# A nanobody against a Halorussus DUF7344 protein

An aspartate sits at the very end of a helix, just before the chain turns through a glycine into a strand. It is the landmark of this site on a DUF7344 domain-containing protein from Halorussus, and more acidic side chains lie on the strands and loop nearby. The binder was a nanobody, numbered here sequentially rather than by an antibody scheme. All structures and changes in binding described below were computed, and none was measured.

Target: MTEGTPAEENSAEVSVTFDLLANARRRGVLYAVKRDGAATVEELAERIAAWQAGAGAQQGEGDASPSPADVRTSLLHVHLPKLADAKVVDYDAHDGTVELAEAHDLDPYLRAAGESESPPSHLTRRTEPAD

Starting nanobody: QVQLVESGGGLVQAGGSLRLSCAASGRTPSVFVFGWFRQAPGKEREFVAAIRRRKGITYYADSVKGRFTISRDNAKNTVYLQMNSLKPEDTAVYYCAAKRYLRDDYDDPDEYDYWGQGTQVTVSS

Computed backbone of the complex, before any changes:
């Protein structure tokens, strides 16, 4: 018998980390909650949609940018469950809130990604949801 | 867009007890910390207690620890401050406040985004 060695466990954890960070919307969630400790799903959807719209406008693409509603749907059904399952966030579906989980340290990897893609201020800035 | 309304203030003799309430309305899921502050005449507003809305973790100023208890009822969007063993130096206007950010600055009034109008607590000797 052997359970995984420390080196094998570290390699598997690295692979999980890169899988979590492979998606821009998941990185957007993590940028926002790392700054503020928490956010609502509505705030995340608006901030991430604005970020992705800015990237599309810079590329000169037409109306390919996602709406906040599109982002919200993907957060609810795909990204927040995945982040919560990995214990990097605490997601409360009834309350519609996301908090940074204390036990999982993605900081070195997330910092490196943030340095490379320089998330804009509208992603990291809280705003009131529009009605 | 969160509104806070305090109630429960009044006159009480030293050694007595009083329970303050703070009813929150509006976009209440967007706030993550509730706090109580107080301001006596001629003094700066001071931290009393705070509670994290979701997890219920509490914080207290040293001057009230063991005598005051902060709690919340998330179903009613209401925060309470139970004040026991009251002293004349507890006399102040008590303010409920709410914070949009979940950071360690729970005792800094400048970090709170929403404030109630305050309720007077007077402790006579």
């Amino acid at each position: 018998m052997t359970e995984g060695t420390p080196a094998e466990e570290n390699s598997a954890e690295v692979s999980v980390t890169f899988d979590l960070l492979a998606n821009a919307r998941r990185r957007g969630v993590l940028y926002a909650v790392k700054r503020d400790g928490a956010a609502t799903v509505e705030e995340l959807a608006e901030r991430i949609a604005a970020w992705q719209a800015g990237a599309g406008a810079q590329q000169g693409e037409g109306d390919a940018s996602p709406s906040p509603a599109d982002v919200r749907t993907s957060l609810l059904h795909v990204h927040l469950p995945k982040l919560a399952d990995a214990k990097v966030v605490d997601y409360d579906a009834h309350d519609g809130t996301v908090e940074l989980a204390e036990a999982h340290d993605l900081d070195p990897y997330l910092r490196a990604a943030g340095e490379s893609e320089s998330p804009p201020s509208h992603l990291t800035r809280r705003t009131e949801p529009a009605d | 867009q969160v509104q806070l309304v305090e109630s429960g203030g009044g006159l009480v003799q030293a050694g007595g007890s009083l329970r303050l309430s703070c009813a929150a309305s509006g976009r209440t899921p967007s706030v993550f910390v509730f706090g109580w502050f107080r301001q006596a005449p001629g003094k700066e507003r001071e931290f009393v207690a705070a509670i994290r809305r979701r997890k219920g973790i509490t914080y207290y100023a040293d001057s009230v620890k063991g005598r005051f208890t902060i709690s919340r009822d998330n179903a009613k969007n209401t925060v309470y401050l139970q004040m026991n063993s009251l002293k004349p130096e507890d006399t102040a206007v008590y303010y409920c406040a709410a914070k949009r950010y979940l950071r360690d600055d729970y005792d800094d009034p400048d970090e709170y985004d929403y404030w109630g109008q305050g309720t007077q607590v007077t402790v006579s000797s």

In the starting model, CDR3 lay against that aspartate, the target's Asp36, while the basic residues of CDR2 faced the target's Asp90, Asp92, Asp95 and Glu99. Each variant was compared with its parent, the best design up to that point.

## The CDR3 arginines and CDR1

Arginine 100 to valine, together with arginine 103 to asparagine, was predicted to impair binding. In the parent, Arg100 formed a salt bridge with the target's Glu43 and hydrogen bonds near its C-terminus, and Arg103 paired with target Asp36. The variant could not be placed reliably. Lost charge pairing was a likely cause, though the two edits could not be separated.

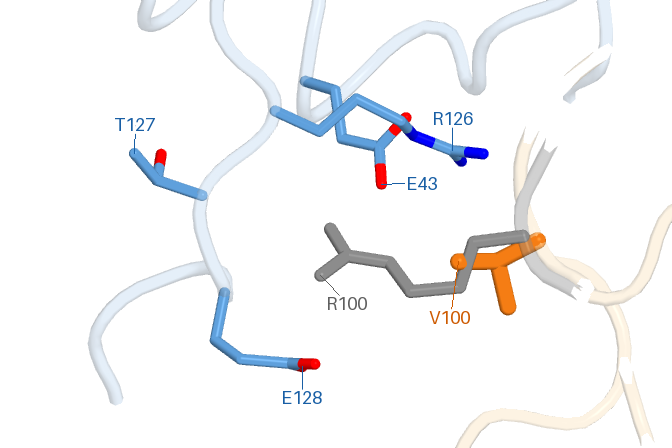
Arginine 100 to valine, overlaid on the parent's pose, with the old side chain gray, the new one orange and target Glu43, Arg126, Thr127 and Glu128 blue. These views use one predicted model apiece and draw its polar contacts as dashes; some don't hold up in repeat predictions, and the text doesn't count them.

In CDR1, phenylalanine 32 to lysine was also predicted to be harmful. The ring had rested on the target's Ala38, Ala39 and Thr97, and with lysine the binding mode became uncertain. That small, uncharged patch probably suited a flat hydrophobic group better than a flexible cation.

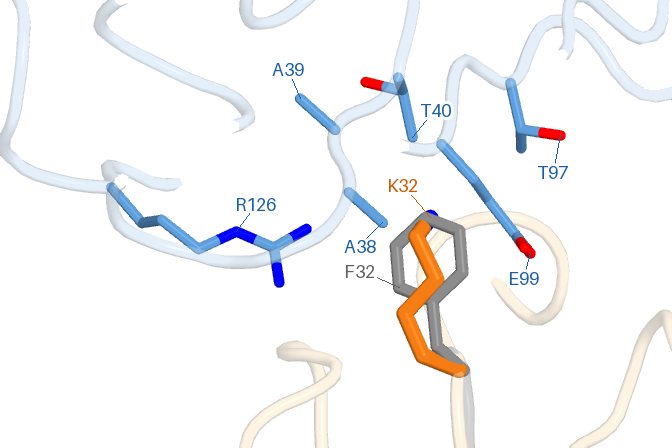
Phenylalanine 32 to lysine, overlaid on the parent's pose, near target Ala38, Ala39, Thr97 and Glu99.

## CDR3 at the end of the helix

Changing tyrosine 101 to lysine was predicted to improve binding. Tyrosine had lain against the target's Asp36 and Arg126. Lysine kept those contacts and added a salt bridge to Asp36, at the price of approaching the like charge of target Arg35. The ion pair may have helped, as may shedding the bulky ring. This variant became the parent.

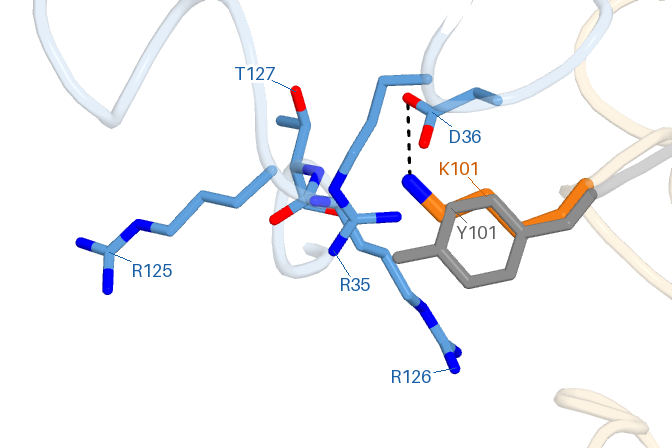
Tyrosine 101 to lysine, with target Arg35, Asp36 and Arg126.

Returning lysine 101 to tyrosine while changing aspartate 113 to isoleucine was predicted to be very harmful. The reversal removed the cation that had paired with target Asp36, and no dependable pose emerged. The binder's Asp113 had made no steady target contact, so any cost there was probably indirect, perhaps through the shape of CDR3.

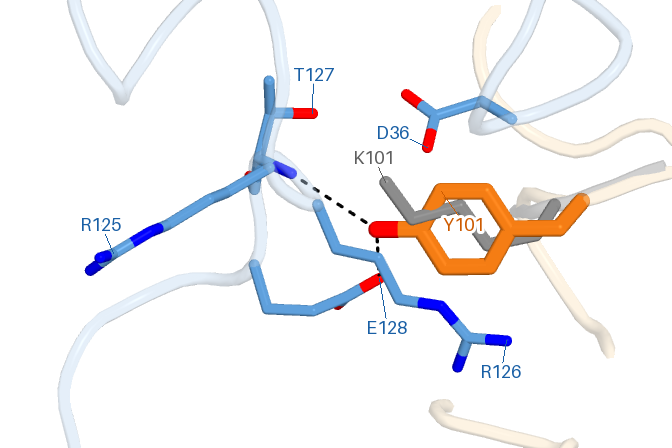
Lysine 101 to tyrosine, with target Asp36, Arg125 and Arg126.

A large predicted impairment came from phenylalanine 32 to methionine combined with lysine 101 to proline. The ring that had covered target Ala38, Ala39, Thr97 and Glu99 was gone, as was the lysine beside Asp36, and the complex was poorly defined. Methionine is less rigid than phenylalanine and proline restricts the backbone, so either could have been responsible.

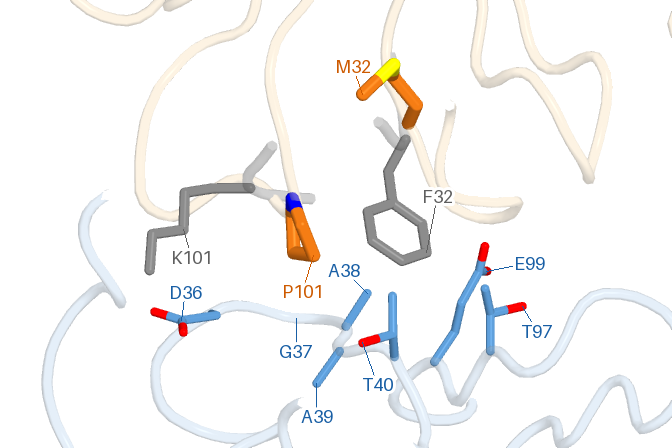
Lysine 101 to proline and phenylalanine 32 to methionine, overlaid on the parent's pose, near target Asp36, Ala38, Ala39 and Thr97.

Arginine 100 to isoleucine with arginine 103 to aspartate was predicted to impair binding severely. In this parent the arginines only grazed the target, Arg100 near Glu43 and Arg103 near Arg35 and Asp36, yet the variant found no convincing pose. Such light contacts explained little, but making CDR3 more negative opposite an acidic surface plausibly did harm.

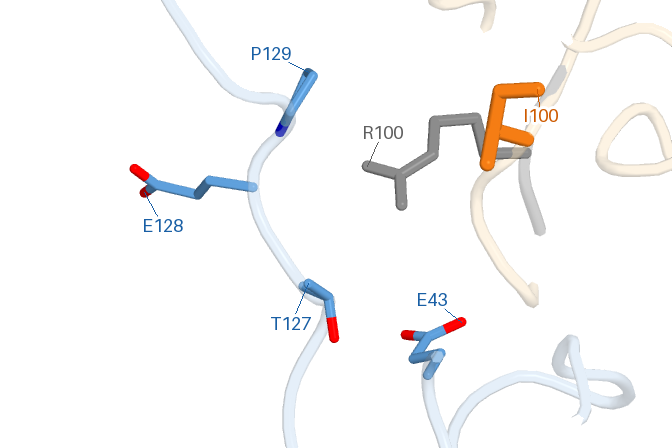
Arginine 100 to isoleucine, overlaid on the parent's pose, near target Glu43, Thr127 and Glu128.

## CDR2 on the acidic strands, and the CDR3 backbone

The pairing of arginine 54 to asparagine with tyrosine 114 to leucine was predicted to be strongly harmful. Arg54 had bridged the target's Asp92 and Glu99, which a short, neutral amide could hardly do, and the model gave no trustworthy placement. The binder's Tyr114 had no steady target contact in this parent, although a structural role could not be excluded.

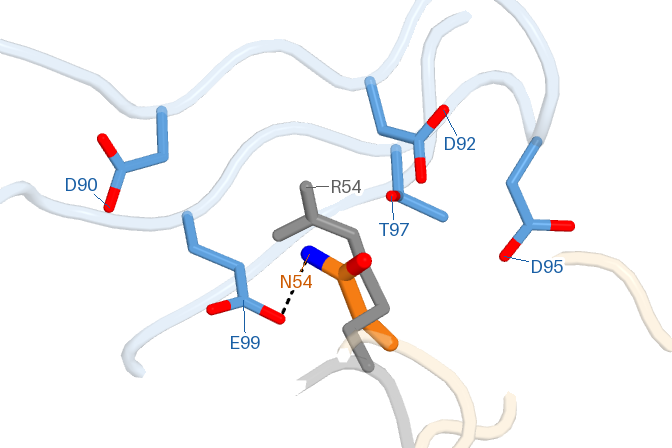
Arginine 54 to asparagine, with target Asp92, Asp95 and Glu99.

Arginine 54 to lysine with leucine 102 to threonine was predicted to be helpful. Lys54 still lay against target Asp92 and Glu99, but its salt bridges now went to Asp92 and Asp95. Thr102 gave up leucine's contacts with target Gly37, Ala38 and Glu99 while keeping the main-chain hydrogen bond to Asp36. The binder's Arg103 also settled against Asp36 and bonded to the backbone of target Lys34. A smaller residue at 102 may have let the loop seat better, but neither edit could be credited alone. Both were carried forward.

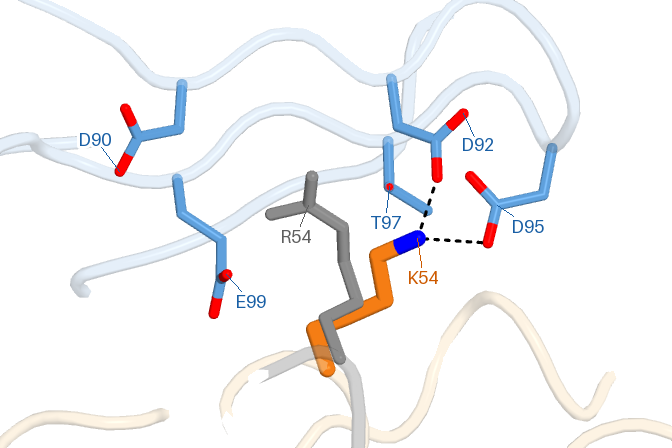
Arginine 54 to lysine, with target Asp92, Asp95 and Glu99.

With threonine 102 to arginine, binding was predicted to be greatly impaired. Arginine kept the main-chain bond to target Asp36, touched Gly37, formed a salt bridge with Glu99 and bonded to the backbone of target Leu100. Meanwhile the binder's Arg103 lost its bond to target Lys34. The contacts alone did not explain so large a drop, though the long side chain may have disturbed the loop.

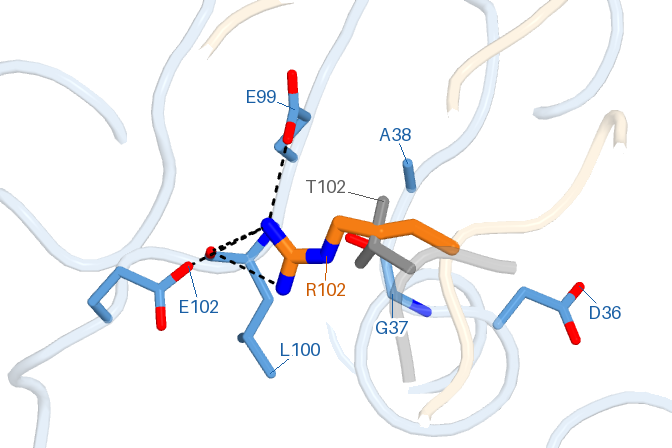
Threonine 102 to arginine, with target Asp36, Gly37, Glu99 and Leu100.

Threonine 102 to tryptophan was likewise predicted to be very harmful. Where threonine had held its backbone against target Asp36, tryptophan left the pose unresolved. Taken with arginine, this suggested little room for a large side chain.

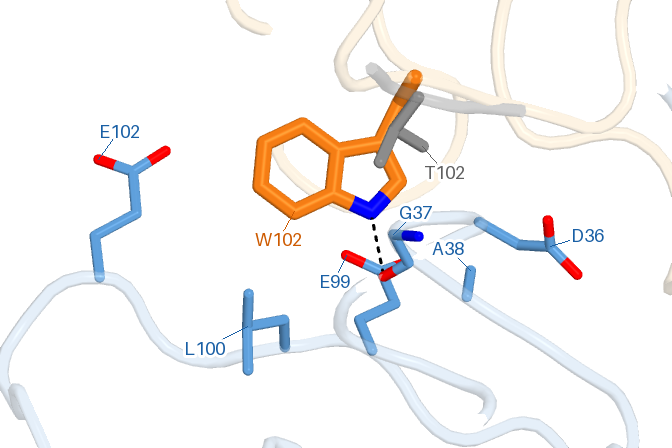
Threonine 102 to tryptophan, with target Asp36, Gly37, Ala38 and Glu99.

## The helix-facing residues and CDR2

For lysine 101 to glycine, the prediction was impaired binding. In this parent, lysine leaned on target Asp36 without a steady salt bridge. Glycine only brushed the target's Asp36, Ala38 and Arg126, and the bond from binder Arg103 to target Lys34 disappeared. Reduced packing and a floppier loop were reasonable explanations.

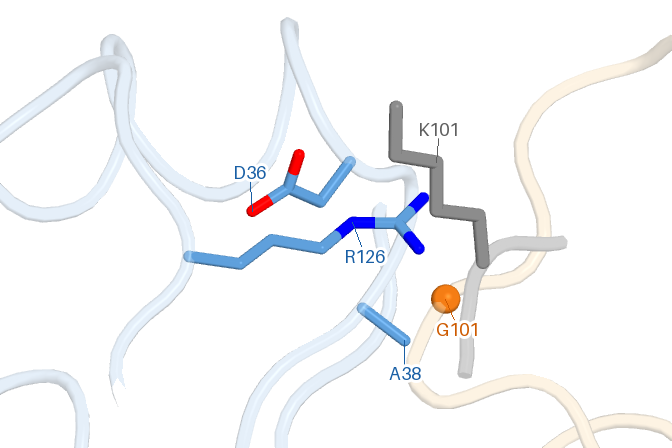
Lysine 101 to glycine, with target Asp36, Ala38 and Arg126.

Lysine 54 to arginine plus lysine 101 to phenylalanine was predicted to impair binding markedly. Arg54 had the same partners as the lysine, and Phe101 lay against target Asp36 and Arg126. New contacts even appeared, from binder Arg100 to target Thr127 and Pro129 and from binder Asp104 to target Arg126. These did not account for the decline. An aromatic ring at 101 may have fitted poorly, but that edit was not isolated.

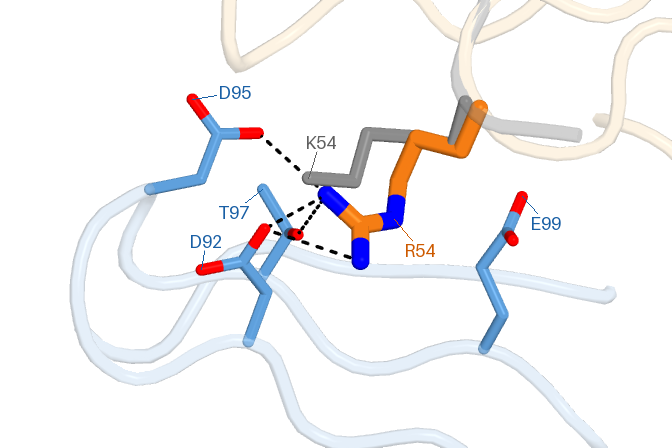
Lysine 54 to arginine, with target Asp92, Asp95 and Glu99.

Together, arginine 103 to aspartate and tyrosine 114 to phenylalanine were predicted to be harmful. Asp103 lost the arginine's hold on target Lys34, Asp36 and Gly37, as might be expected of a carboxylate near Asp36 and the carbonyls at a helix end. Phe114 also lacked the hydroxyl for a hydrogen bond that tyrosine made to target Glu128 in this parent, so both edits could have contributed.

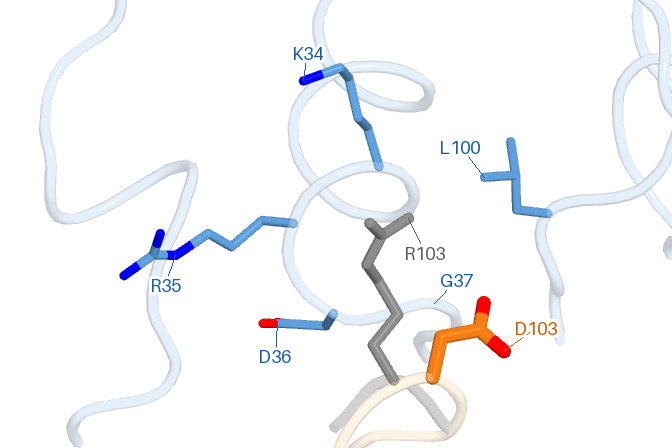
Arginine 103 to aspartate, with target Lys34, Arg35, Asp36 and Gly37.

The variant carrying lysine 54 to arginine and arginine 103 to phenylalanine was predicted to impair binding greatly. Position 54 again kept its partners, and binder Arg52 gained a salt bridge to target Glu102. Phe103 spread over the target from Lys34 to Gly37 but could not donate the hydrogen bond to the Lys34 backbone. The helix end may have preferred a cation to a ring, although the change at 54 could also have been costly.

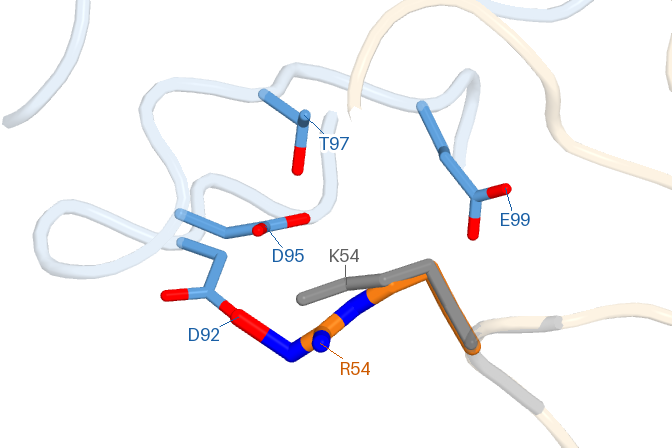
Lysine 54 to arginine, with target Asp92, Asp95, Thr97 and Glu99.

Lysine 101 to valine was predicted to be harmless, leaving binding about the same, and the parent was retained. Valine touched target Asp36 and Arg126 and avoided the like charge near Arg35, while binder Arg103 lost its bond to target Lys34. A positive charge at 101 therefore seemed dispensable in this background, provided a side chain still met Asp36.

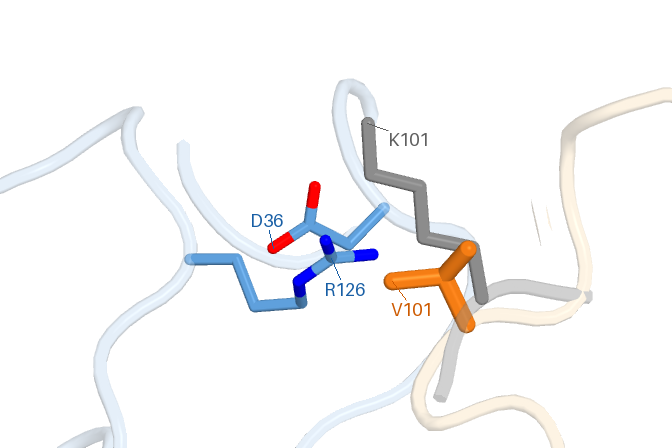
Lysine 101 to valine, with target Asp36 and Arg126.

## The edges of the site

In CDR2, arginine 53 to serine was predicted to impair binding. Arginine had formed a salt bridge with Asp95 in a target loop, whereas serine made no lasting contact. It was probably too short to reach, and it had no charge to offer.

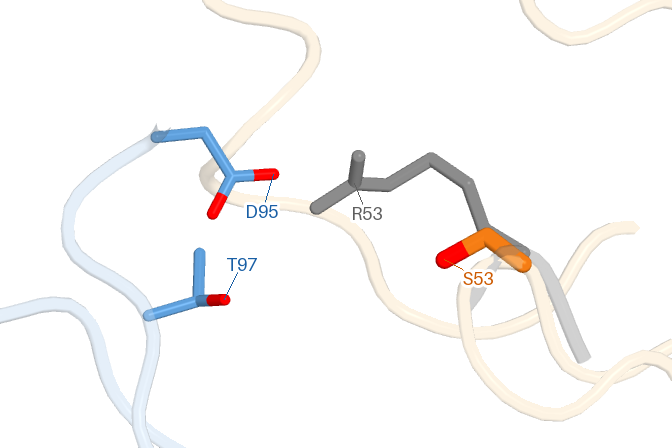
Arginine 53 to serine, with target Asp95 and Thr97.

An improvement in binding was predicted for arginine 103 to lysine with aspartate 104 to glycine. Lys103 stayed against target Asp36 and Gly37, trading the bond to Lys34 for a main-chain hydrogen bond with Asp36. Neither residue at 104 held a steady target contact, but glycine removed a negative charge and may have eased the turn. Binder Arg100 also no longer sat close to the like charge of target Arg126. The edits were carried forward together, their separate effects unknown.

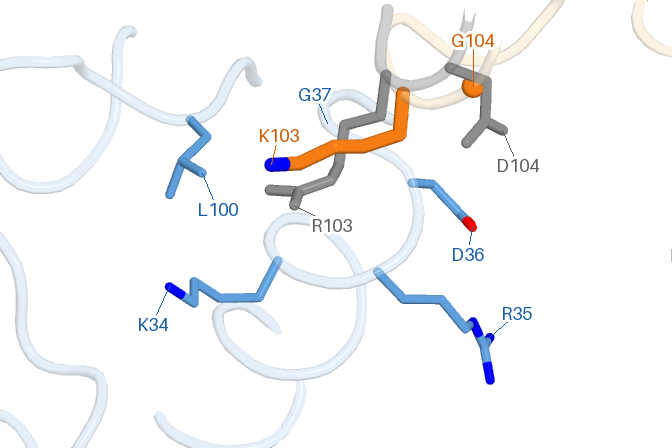
Arginine 103 to lysine and aspartate 104 to glycine, with target Lys34, Asp36 and Gly37.

Arginine 100 to proline was predicted to be highly harmful. The salt bridge with target Glu43 was lost, and proline made no steady contact in its place. As in the earlier variants at this position, the missing cation was a likely cause, here perhaps compounded by backbone strain.

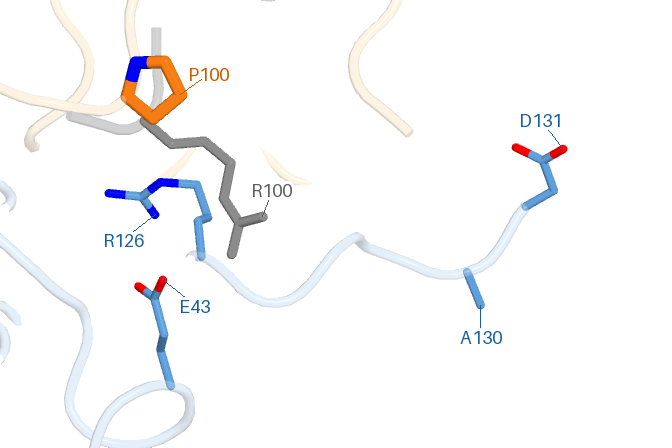
Arginine 100 to proline, with target Glu43 and Arg126.

## The whole interface

The best design carried arginine 54 to lysine, tyrosine 101 to lysine, leucine 102 to threonine, arginine 103 to lysine and aspartate 104 to glycine. It was predicted to bind far better than the starting nanobody, with a confidently modelled interface.

Final nanobody: QVQLVESGGGLVQAGGSLRLSCAASGRTPSVFVFGWFRQAPGKEREFVAAIRRKKGITYYADSVKGRFTISRDNAKNTVYLQMNSLKPEDTAVYYCAAKRKTKGDYDDPDEYDYWGQGTQVTVSS

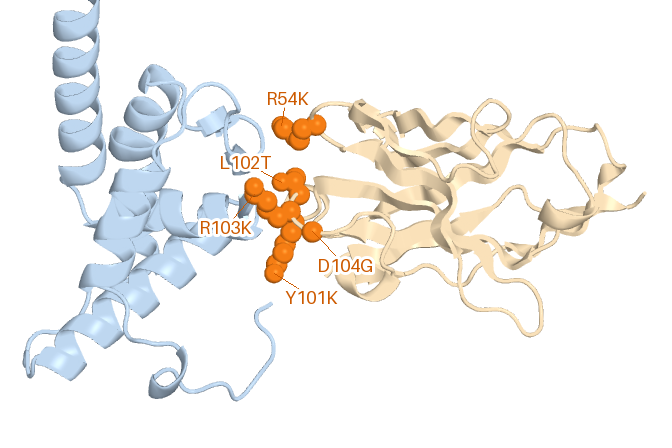
The final complex, with the target pale blue, the binder pale orange and the side chains that differ from the start as orange spheres.

The predictions favored a basic binder face with a closely fitted CDR3. In CDR2, Arg52, Arg53, Lys54 and Lys55 met the target's Glu99, Asp95, Asp92 and Asp90, respectively, although positions 52 and 55 were never varied. The binder's Arg100 paired with target Glu43, and its Phe32 supplied a ring over target Ala38, Ala39 and Thr97.

At the target's Asp36, the favored arrangement was main-chain hydrogen bonding from binder positions 102 and 103, with a small threonine at 102, a lysine at 103 and a glycine after it. Position 101 did best with lysine or valine. The predictions argued against bulk at 102, glycine at 101 and removing the cations at 53 or 100. Less certainly, since the edits came in pairs, they also disfavored a neutral residue at 54, an acid at 103, proline at 101 and aromatic rings at 101 or 103.